# Side-chain choices in a minibinder for an XRE family transcriptional regulator

The surface this binder covers on its target, an XRE family transcriptional regulator, is mostly helical. A tryptophan, a histidine and several aliphatic side chains form its center, with arginines and acidic residues around the rim. The 66-residue binder meets it with two helices and a trailing loop.

Target sequence: MEPDLHSWAVGERRNVLDLADVLGVSPEVYLAEPASLVPAPQDYVSRAPLEEFEQADWITLHADLMSYVADYAIRKHGARWNVADDPTAPRGYRYVVEAIGRDGQTRQLGPLRAVAREIVDLPIEITRMLAGAELTLGLASGVLPATHSPTGPTTTR

Starting binder: MNRNVPLTPRDEEILAKMDKEFDEVLELYKSGKIKSYREFYKKFFAVLDRYMNNTPYFPLSDPWQR

Every structure and outcome here comes from a computer prediction of the interface, and none from an experiment. Each trial mutates the best binder so far, called the template, and mutations carry forward only when the variant outranks it.

Trial 1. R10F, N53Q and L60F alter binder Arg10, which grazes target Pro90; Asn53, hydrogen-bonded to target Tyr95's backbone; and Leu60, near target Ile59. The score is essentially unchanged. Phe10 rests against target Pro90 and Arg91, while Gln53 trades the hydrogen bond for contact with target Arg94, so gains may cancel losses.

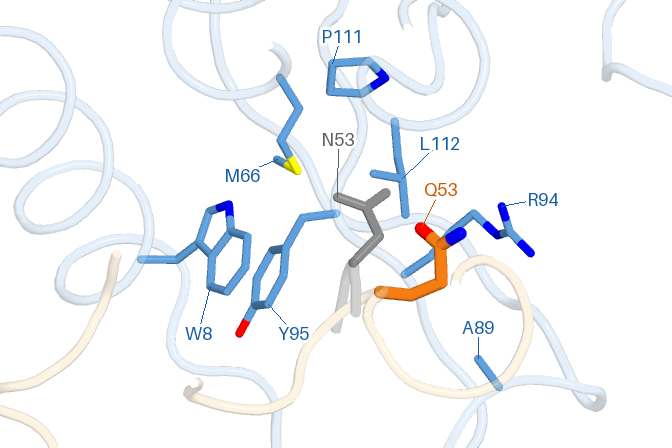
N53Q is shown with the old side chain gray, the new one orange, and target residues including Arg94 and Tyr95 blue. The close-ups each come from a single predicted structure, whose polar contacts are dashed; some don't hold up in repeat predictions, and the text doesn't count them.

Trial 2. F22K and D23R change first-helix residues: Phe22 lies against target Gln55 and Ile59, and Asp23 hydrogen-bonds to that glutamine. K42A shortens a second-helix lysine touching target Val120. The variant is a poorer predicted binder. Lys22 keeps the same neighbors, Arg23 stays on target Gln55, and Ala42 loses contact. Lost packing, or new charge beside a nonpolar isoleucine, could be responsible.

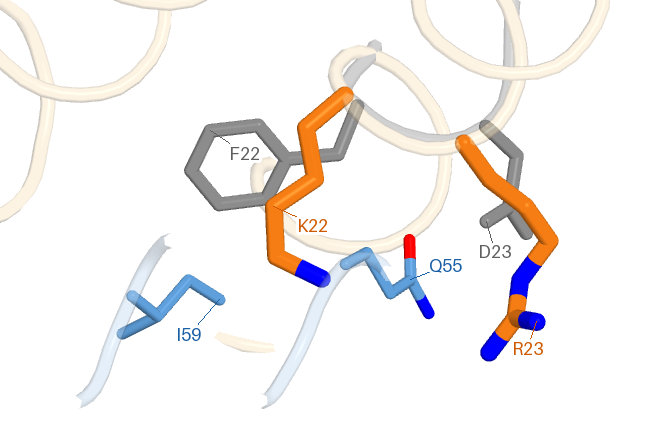
F22K and D23R beside target Gln55 and Ile59.

Trial 3. S61L replaces a loop serine that touches target Ala56. Predicted binding stays level. Leu61 finds no lasting partner, so its extra hydrocarbon apparently goes unused.

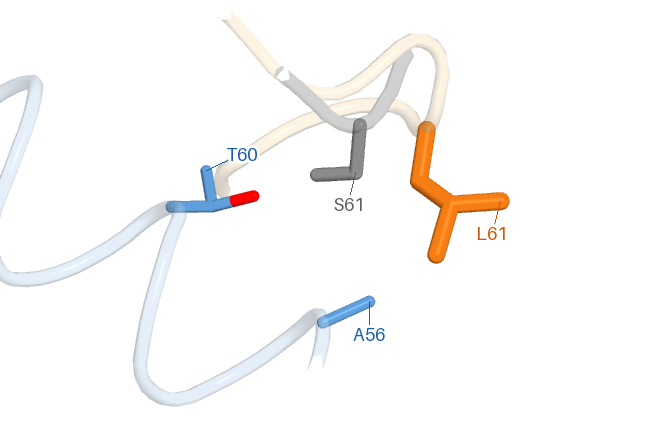
S61L near target Ala56 and Thr60.

Trial 4. N53H exchanges the loop asparagine bonded to target Tyr95's backbone. The result is comparable by the score. His53 instead leans on target Met66 and Arg94, suggesting that packing can substitute for this hydrogen bond.

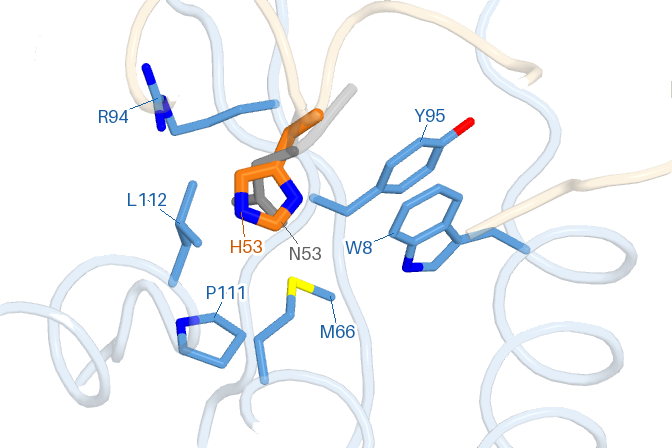
N53H among target Met66, Arg94 and Tyr95.

Trial 5. I14N, Y41W and D49E span both helices. Ile14 touches target Pro90, and Asp49 pairs with target Arg94 and Arg113. Tyr41 nestles among target Trp58, Ala116, Ile119 and Val120, hydrogen-bonding to His62. This is a far poorer predicted binder. Trp41 retains only packing against target Trp58 and His62, Glu49 keeps one salt bridge, and Asn14 scarcely makes contact. Tryptophan may fit the tyrosine's niche badly, though all three mutations could contribute.

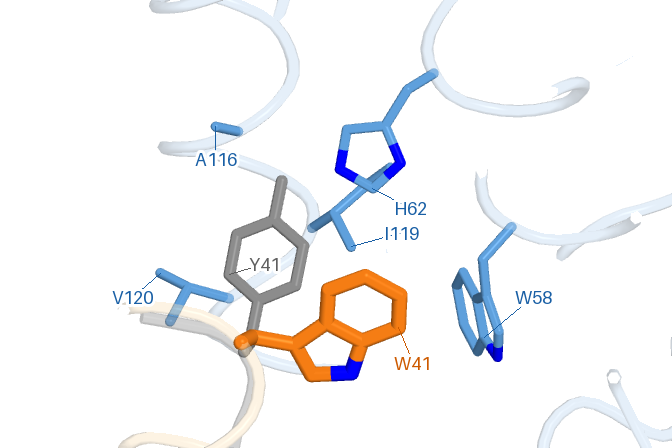
Y41W among target Trp58, His62 and Val120.

Trial 6. N53Q and N54D replace loop asparagines bonded to the backbone of target Tyr95 and Tyr93, while L60R replaces a loosely engaged leucine. The score hardly moves. Both bonds disappear, but Asp54's backbone bonds to target Arg91 and Arg60 pairs with target Asp64, plausibly compensating.

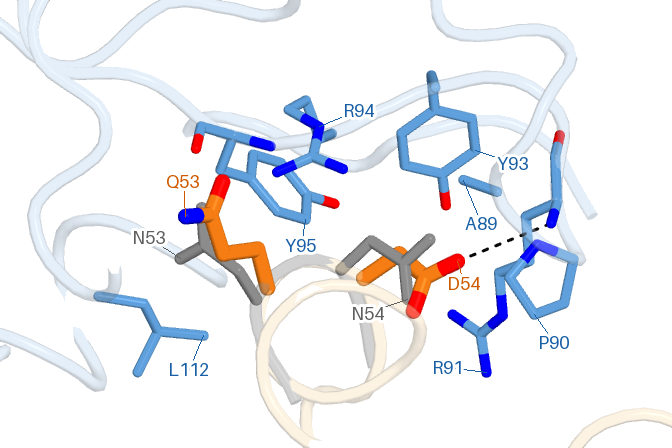
N54D and N53Q beside target Arg91, Tyr93 and Tyr95.

Trial 7. P63I changes a proline near the binder's C terminus that has no stable target partner. The variant is superior by the score and becomes the template. Ile63 settles against target Tyr44, Asp57, Thr60 and Leu61, where a branched hydrophobic side chain probably anchors the tail.

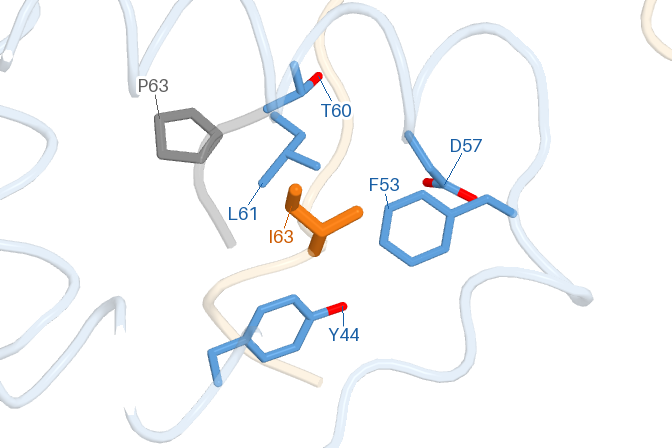
P63I with target Tyr44, Asp57, Thr60 and Leu61, the old binder overlaid on the new pose.

Trial 8. Y37E replaces a second-helix tyrosine touching target Trp58, Ile119, Val120 and Leu122. N54T alters the contact with target Arg91 and Tyr93, and I63L the one with target Tyr44 and Leu61. Predicted binding is about equal. Glu37 disengages, but Leu63 adds target Phe53 and Thr54 adds target Arg94 and Tyr95, perhaps offsetting the lost ring.

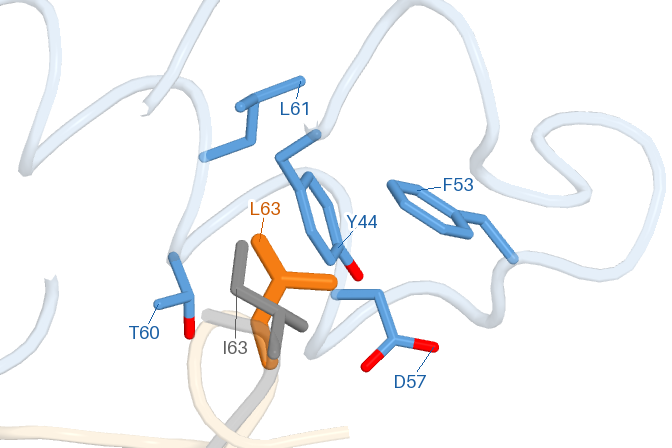
I63L against target Tyr44, Phe53 and Leu61.

Trial 9. Y37M, F45D and S61K change that same tyrosine; second-helix Phe45, which covers target Leu112, Arg113 and Ala116; and Ser61, now hydrogen-bonded to target Asp57. The variant is greatly inferior by the score. Met37 loses contact, Asp45 hydrogen-bonds to target His62, and Lys61 pairs with target Glu54 and Asp57. These polar contacts seemingly cannot replace the packing of two aromatic rings.

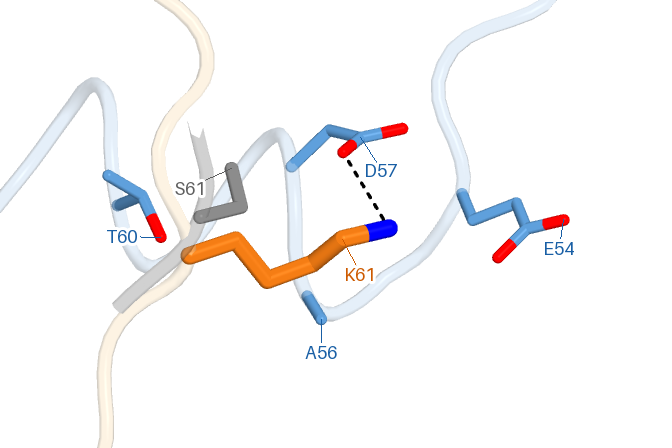
S61K near target Glu54, Ala56 and Asp57.

Trial 10. F45D and D49L alter neighbors that both meet target Arg113. W64N replaces a tail tryptophan that lies among target Leu19, Leu23, Pro41, Tyr44, Leu61 and Leu65 and hydrogen-bonds to target Asp64. A much poorer predicted binder results. Asp45 pairs with target Arg113, Leu49 offers packing in place of two salt bridges, and Asn64 detaches. Uncovering two hydrophobic patches is a likely cost.

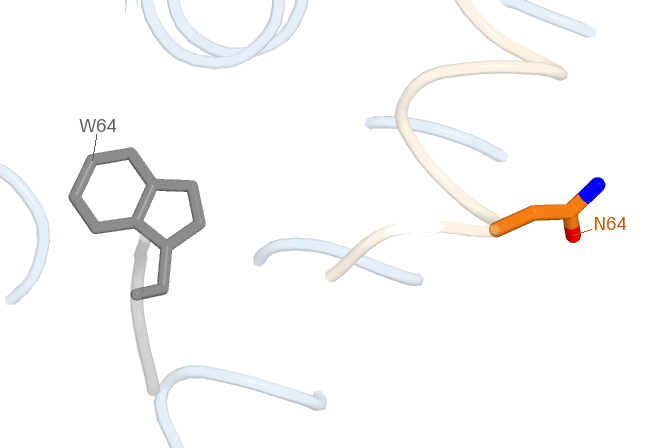
W64N, with the old binder overlaid on the new pose.

Trial 11. R10Y changes the unengaged Arg10, while F45R and W64V replace the rings beside target Leu112 and Leu61, respectively. By the score, this variant is inferior. The binder shifts, with Tyr10 on target Arg91, Arg45 touching only target Ala116, and Val64 only target Thr60. Valine is probably too small for the tryptophan's site, and Arg45 may be repelled by target Arg113.

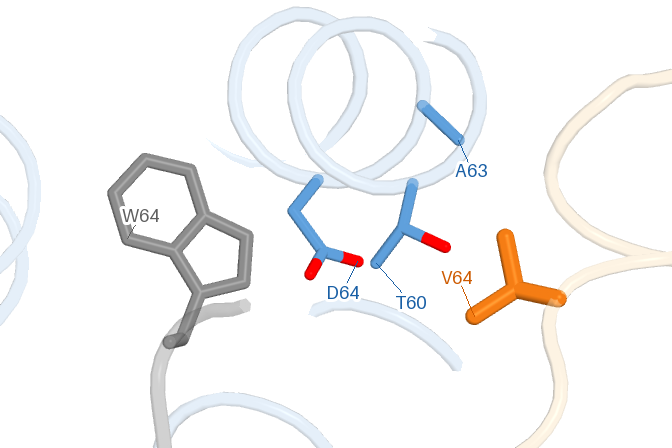
W64V near target Thr60, Ala63 and Asp64, the old binder overlaid on the new pose.

Trial 12. R38K swaps a second-helix arginine that touches target Val120 and pairs with target Asp121. The score holds steady. Lysine preserves both interactions, so either long, positive side chain seems adequate.

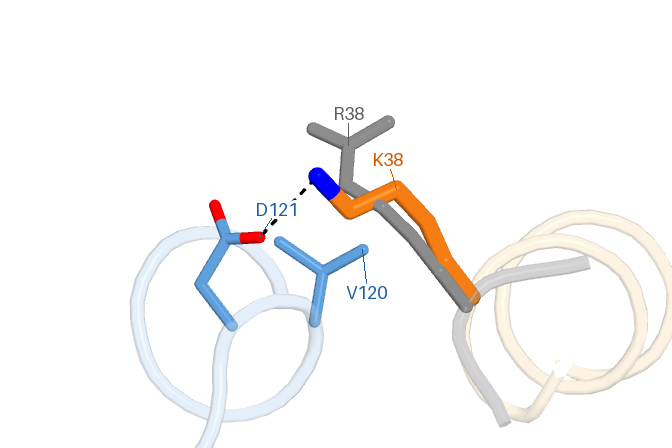
R38K beside target Val120 and Asp121.

Trial 13. D19L replaces a first-helix aspartate that brushes target Gln55. The variant is neither a better nor a poorer predicted binder. Leu19 engages that glutamine while binder Asp23 loses its hydrogen bond to it, possibly an even trade.

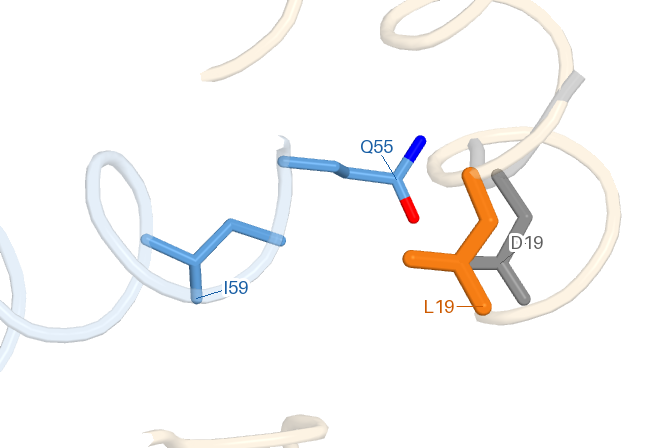
D19L near target Gln55 and Ile59.

Trial 14. L60R, this time alone, changes the loop leucine skimming target Ala56 and Thr60. It roughly ties the template by the score. Arg60 hydrogen-bonds to target Asn15 and pairs with target Asp64. Such bonds may only repay the cost of shedding water from charged groups.

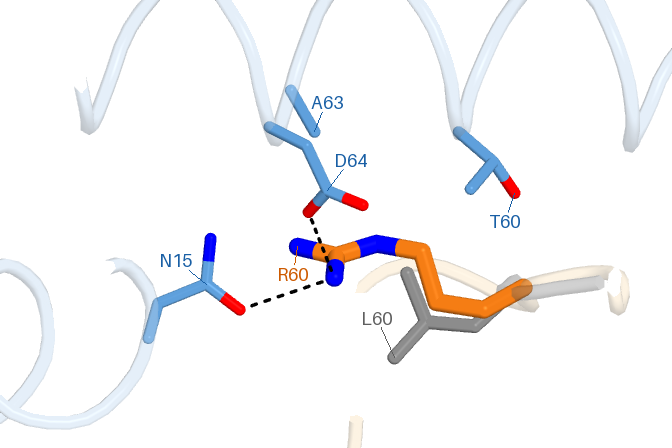
L60R with target Asn15, Thr60 and Asp64.

Trial 15. R10E and D19L alter residues with little or no target contact, and Y41F removes the hydroxyl from the tyrosine bonded to target His62. The combination is a poorer predicted binder. Phe41 keeps the packing but loses the hydrogen bond, Leu19 touches target Gln55, and Glu10 only grazes the target. Since D19L alone is neutral, the missing hydroxyl is a plausible cause, though it is not tested separately.

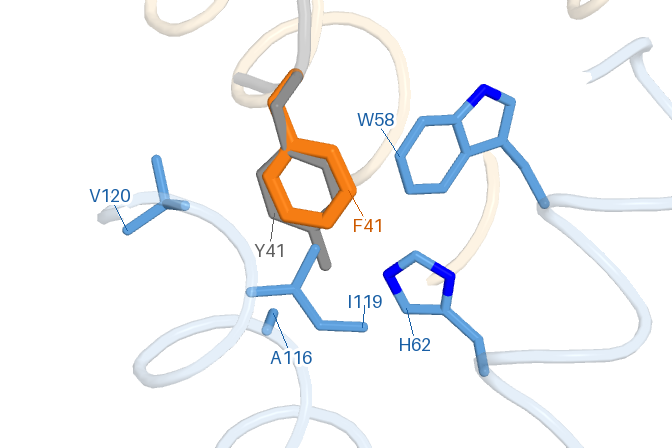
Y41F among target Trp58, His62 and Ile119.

Trial 16. R10M and T55I change residues without steady partners, and F45P replaces the ring over target Leu112, Arg113 and Ala116. The variant is far inferior by the score. The prediction cannot place the binder reliably, so its contacts are unknown. Proline may both disrupt the second helix and leave that patch bare.

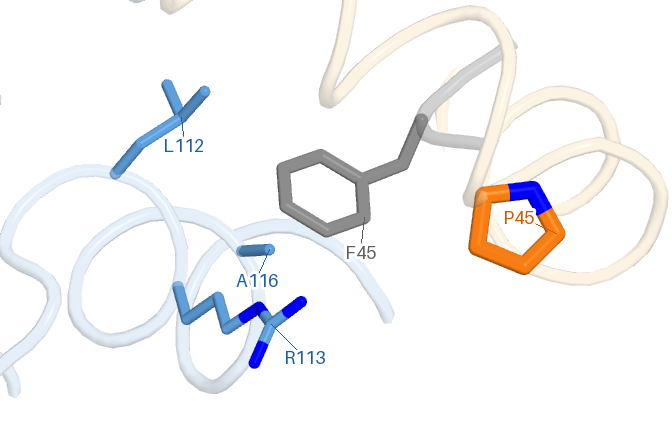
F45P near target Leu112, Arg113 and Ala116, the variant overlaid on the template's pose.

Trial 17. R10E and F58H alter currently unengaged residues, while F22S replaces the ring against target Gln55 and Ile59. This is a better predicted binder, and all three mutations enter the template. Glu10 pairs with target Arg91 and bonds to target Met1's backbone, Ser22 hydrogen-bonds to target Gln55, and His58 remains free. Binder Met18 now covers target Ile59. A small, neutral side chain may suit position 22 better than trial 2's lysine, but no single mutation can take credit, and R10E also appears in trial 15's poorer variant.

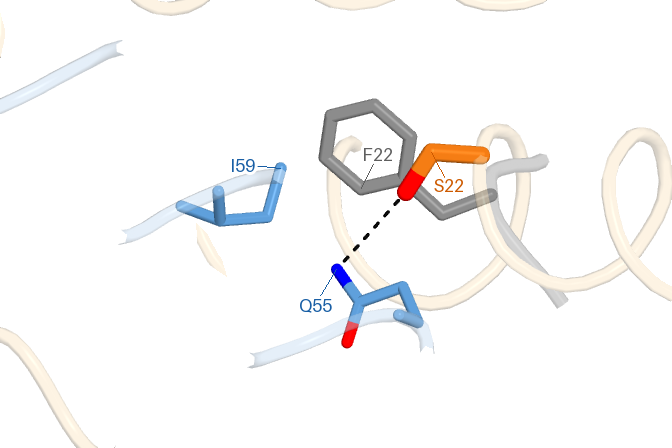
F22S beside target Gln55 and Ile59.

Trial 18. R3S changes an N-terminal arginine bonded to target Asn15 and Asp64; L26K, a first-helix leucine against target Glu54, Gln55 and Trp58; and N54T, the asparagine along target Arg91, Tyr93 and Tyr95. The result is inferior by the score. Ser3 loses both bonds, and Lys26 leaves the tryptophan and pairs with target Glu54, which binder Lys30 releases. Thr54 stays engaged, as in trial 8, making the other two mutations likelier causes.

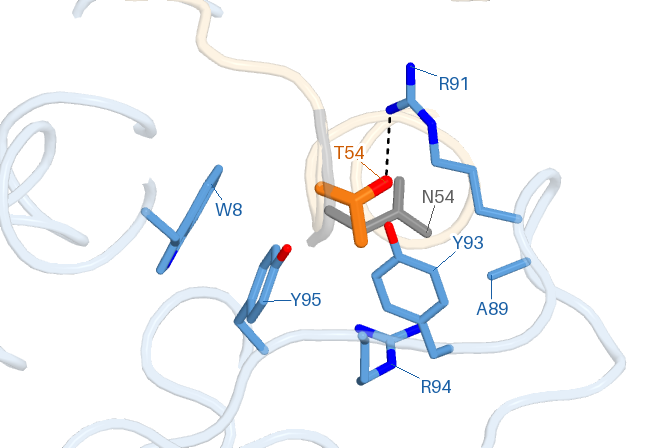
N54T among target Arg91, Tyr93, Arg94 and Tyr95.

Trial 19. R50T shortens a second-helix arginine at the fringe of target Thr88, Ala89 and Pro90. Predicted binding is much the same. Threonine's contact is equally faint, suggesting that this position contributes little.

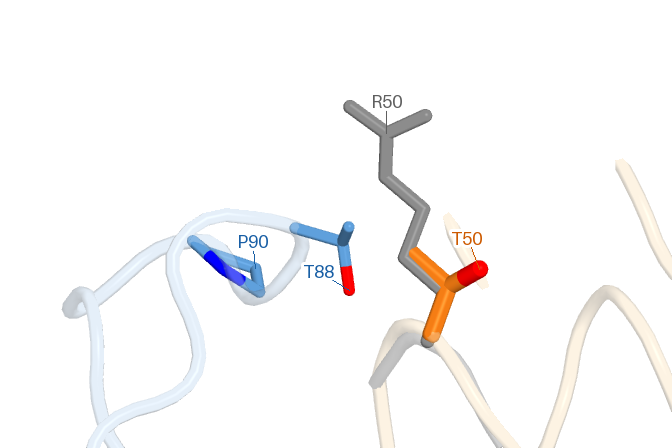
R50T near target Thr88 and Pro90.

The best design overall is the template from trial 17, carrying R10E, F22S, F58H and P63I. It is a far better predicted binder than the start, with a confidently modelled interface.

Final binder: MNRNVPLTPEDEEILAKMDKESDEVLELYKSGKIKSYREFYKKFFAVLDRYMNNTPYHPLSDIWQR

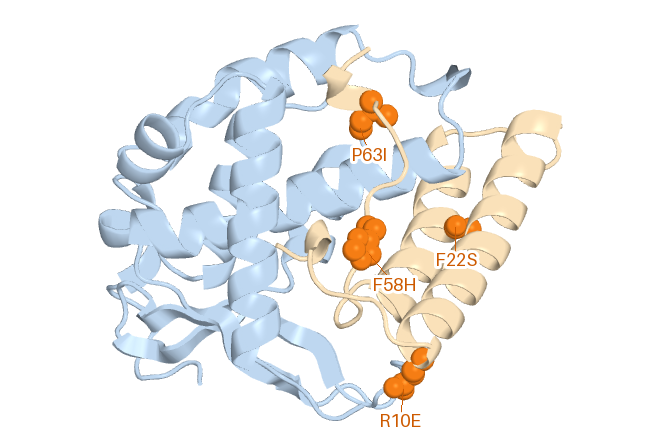
The final complex, with the target pale blue, the binder pale orange, and side chains that differ from the start as orange spheres.

Against this target, the predictions favor an aromatic second helix and a hydrophobic tail. Binder Tyr41 supplies a ring and a hydrogen bond to target His62, while Phe45 covers target Leu112 and Ala116. In the tail, isoleucine at position 63, or probably leucine, meets target Tyr44 and Leu61, and Trp64 fills the adjoining leucine-rich site. Of these preferences, only Ile63 is tested alone; the rest are inferred from combinations.

Around that core, the predictions favor keeping binder Leu26 against target Trp58 and matching the rim's charges: Asp49 with target Arg94 and Arg113, Arg3 with target Asp64, and possibly Glu10 with target Arg91. Serine is suitable at position 22, while the substitutions tried at binder positions 19, 38, 50, 53 and 60 bring no evident gain. The predictions disfavor variants with charge or proline at 45, a small residue at 64, another aromatic at 41, or lysine at 22 or 26.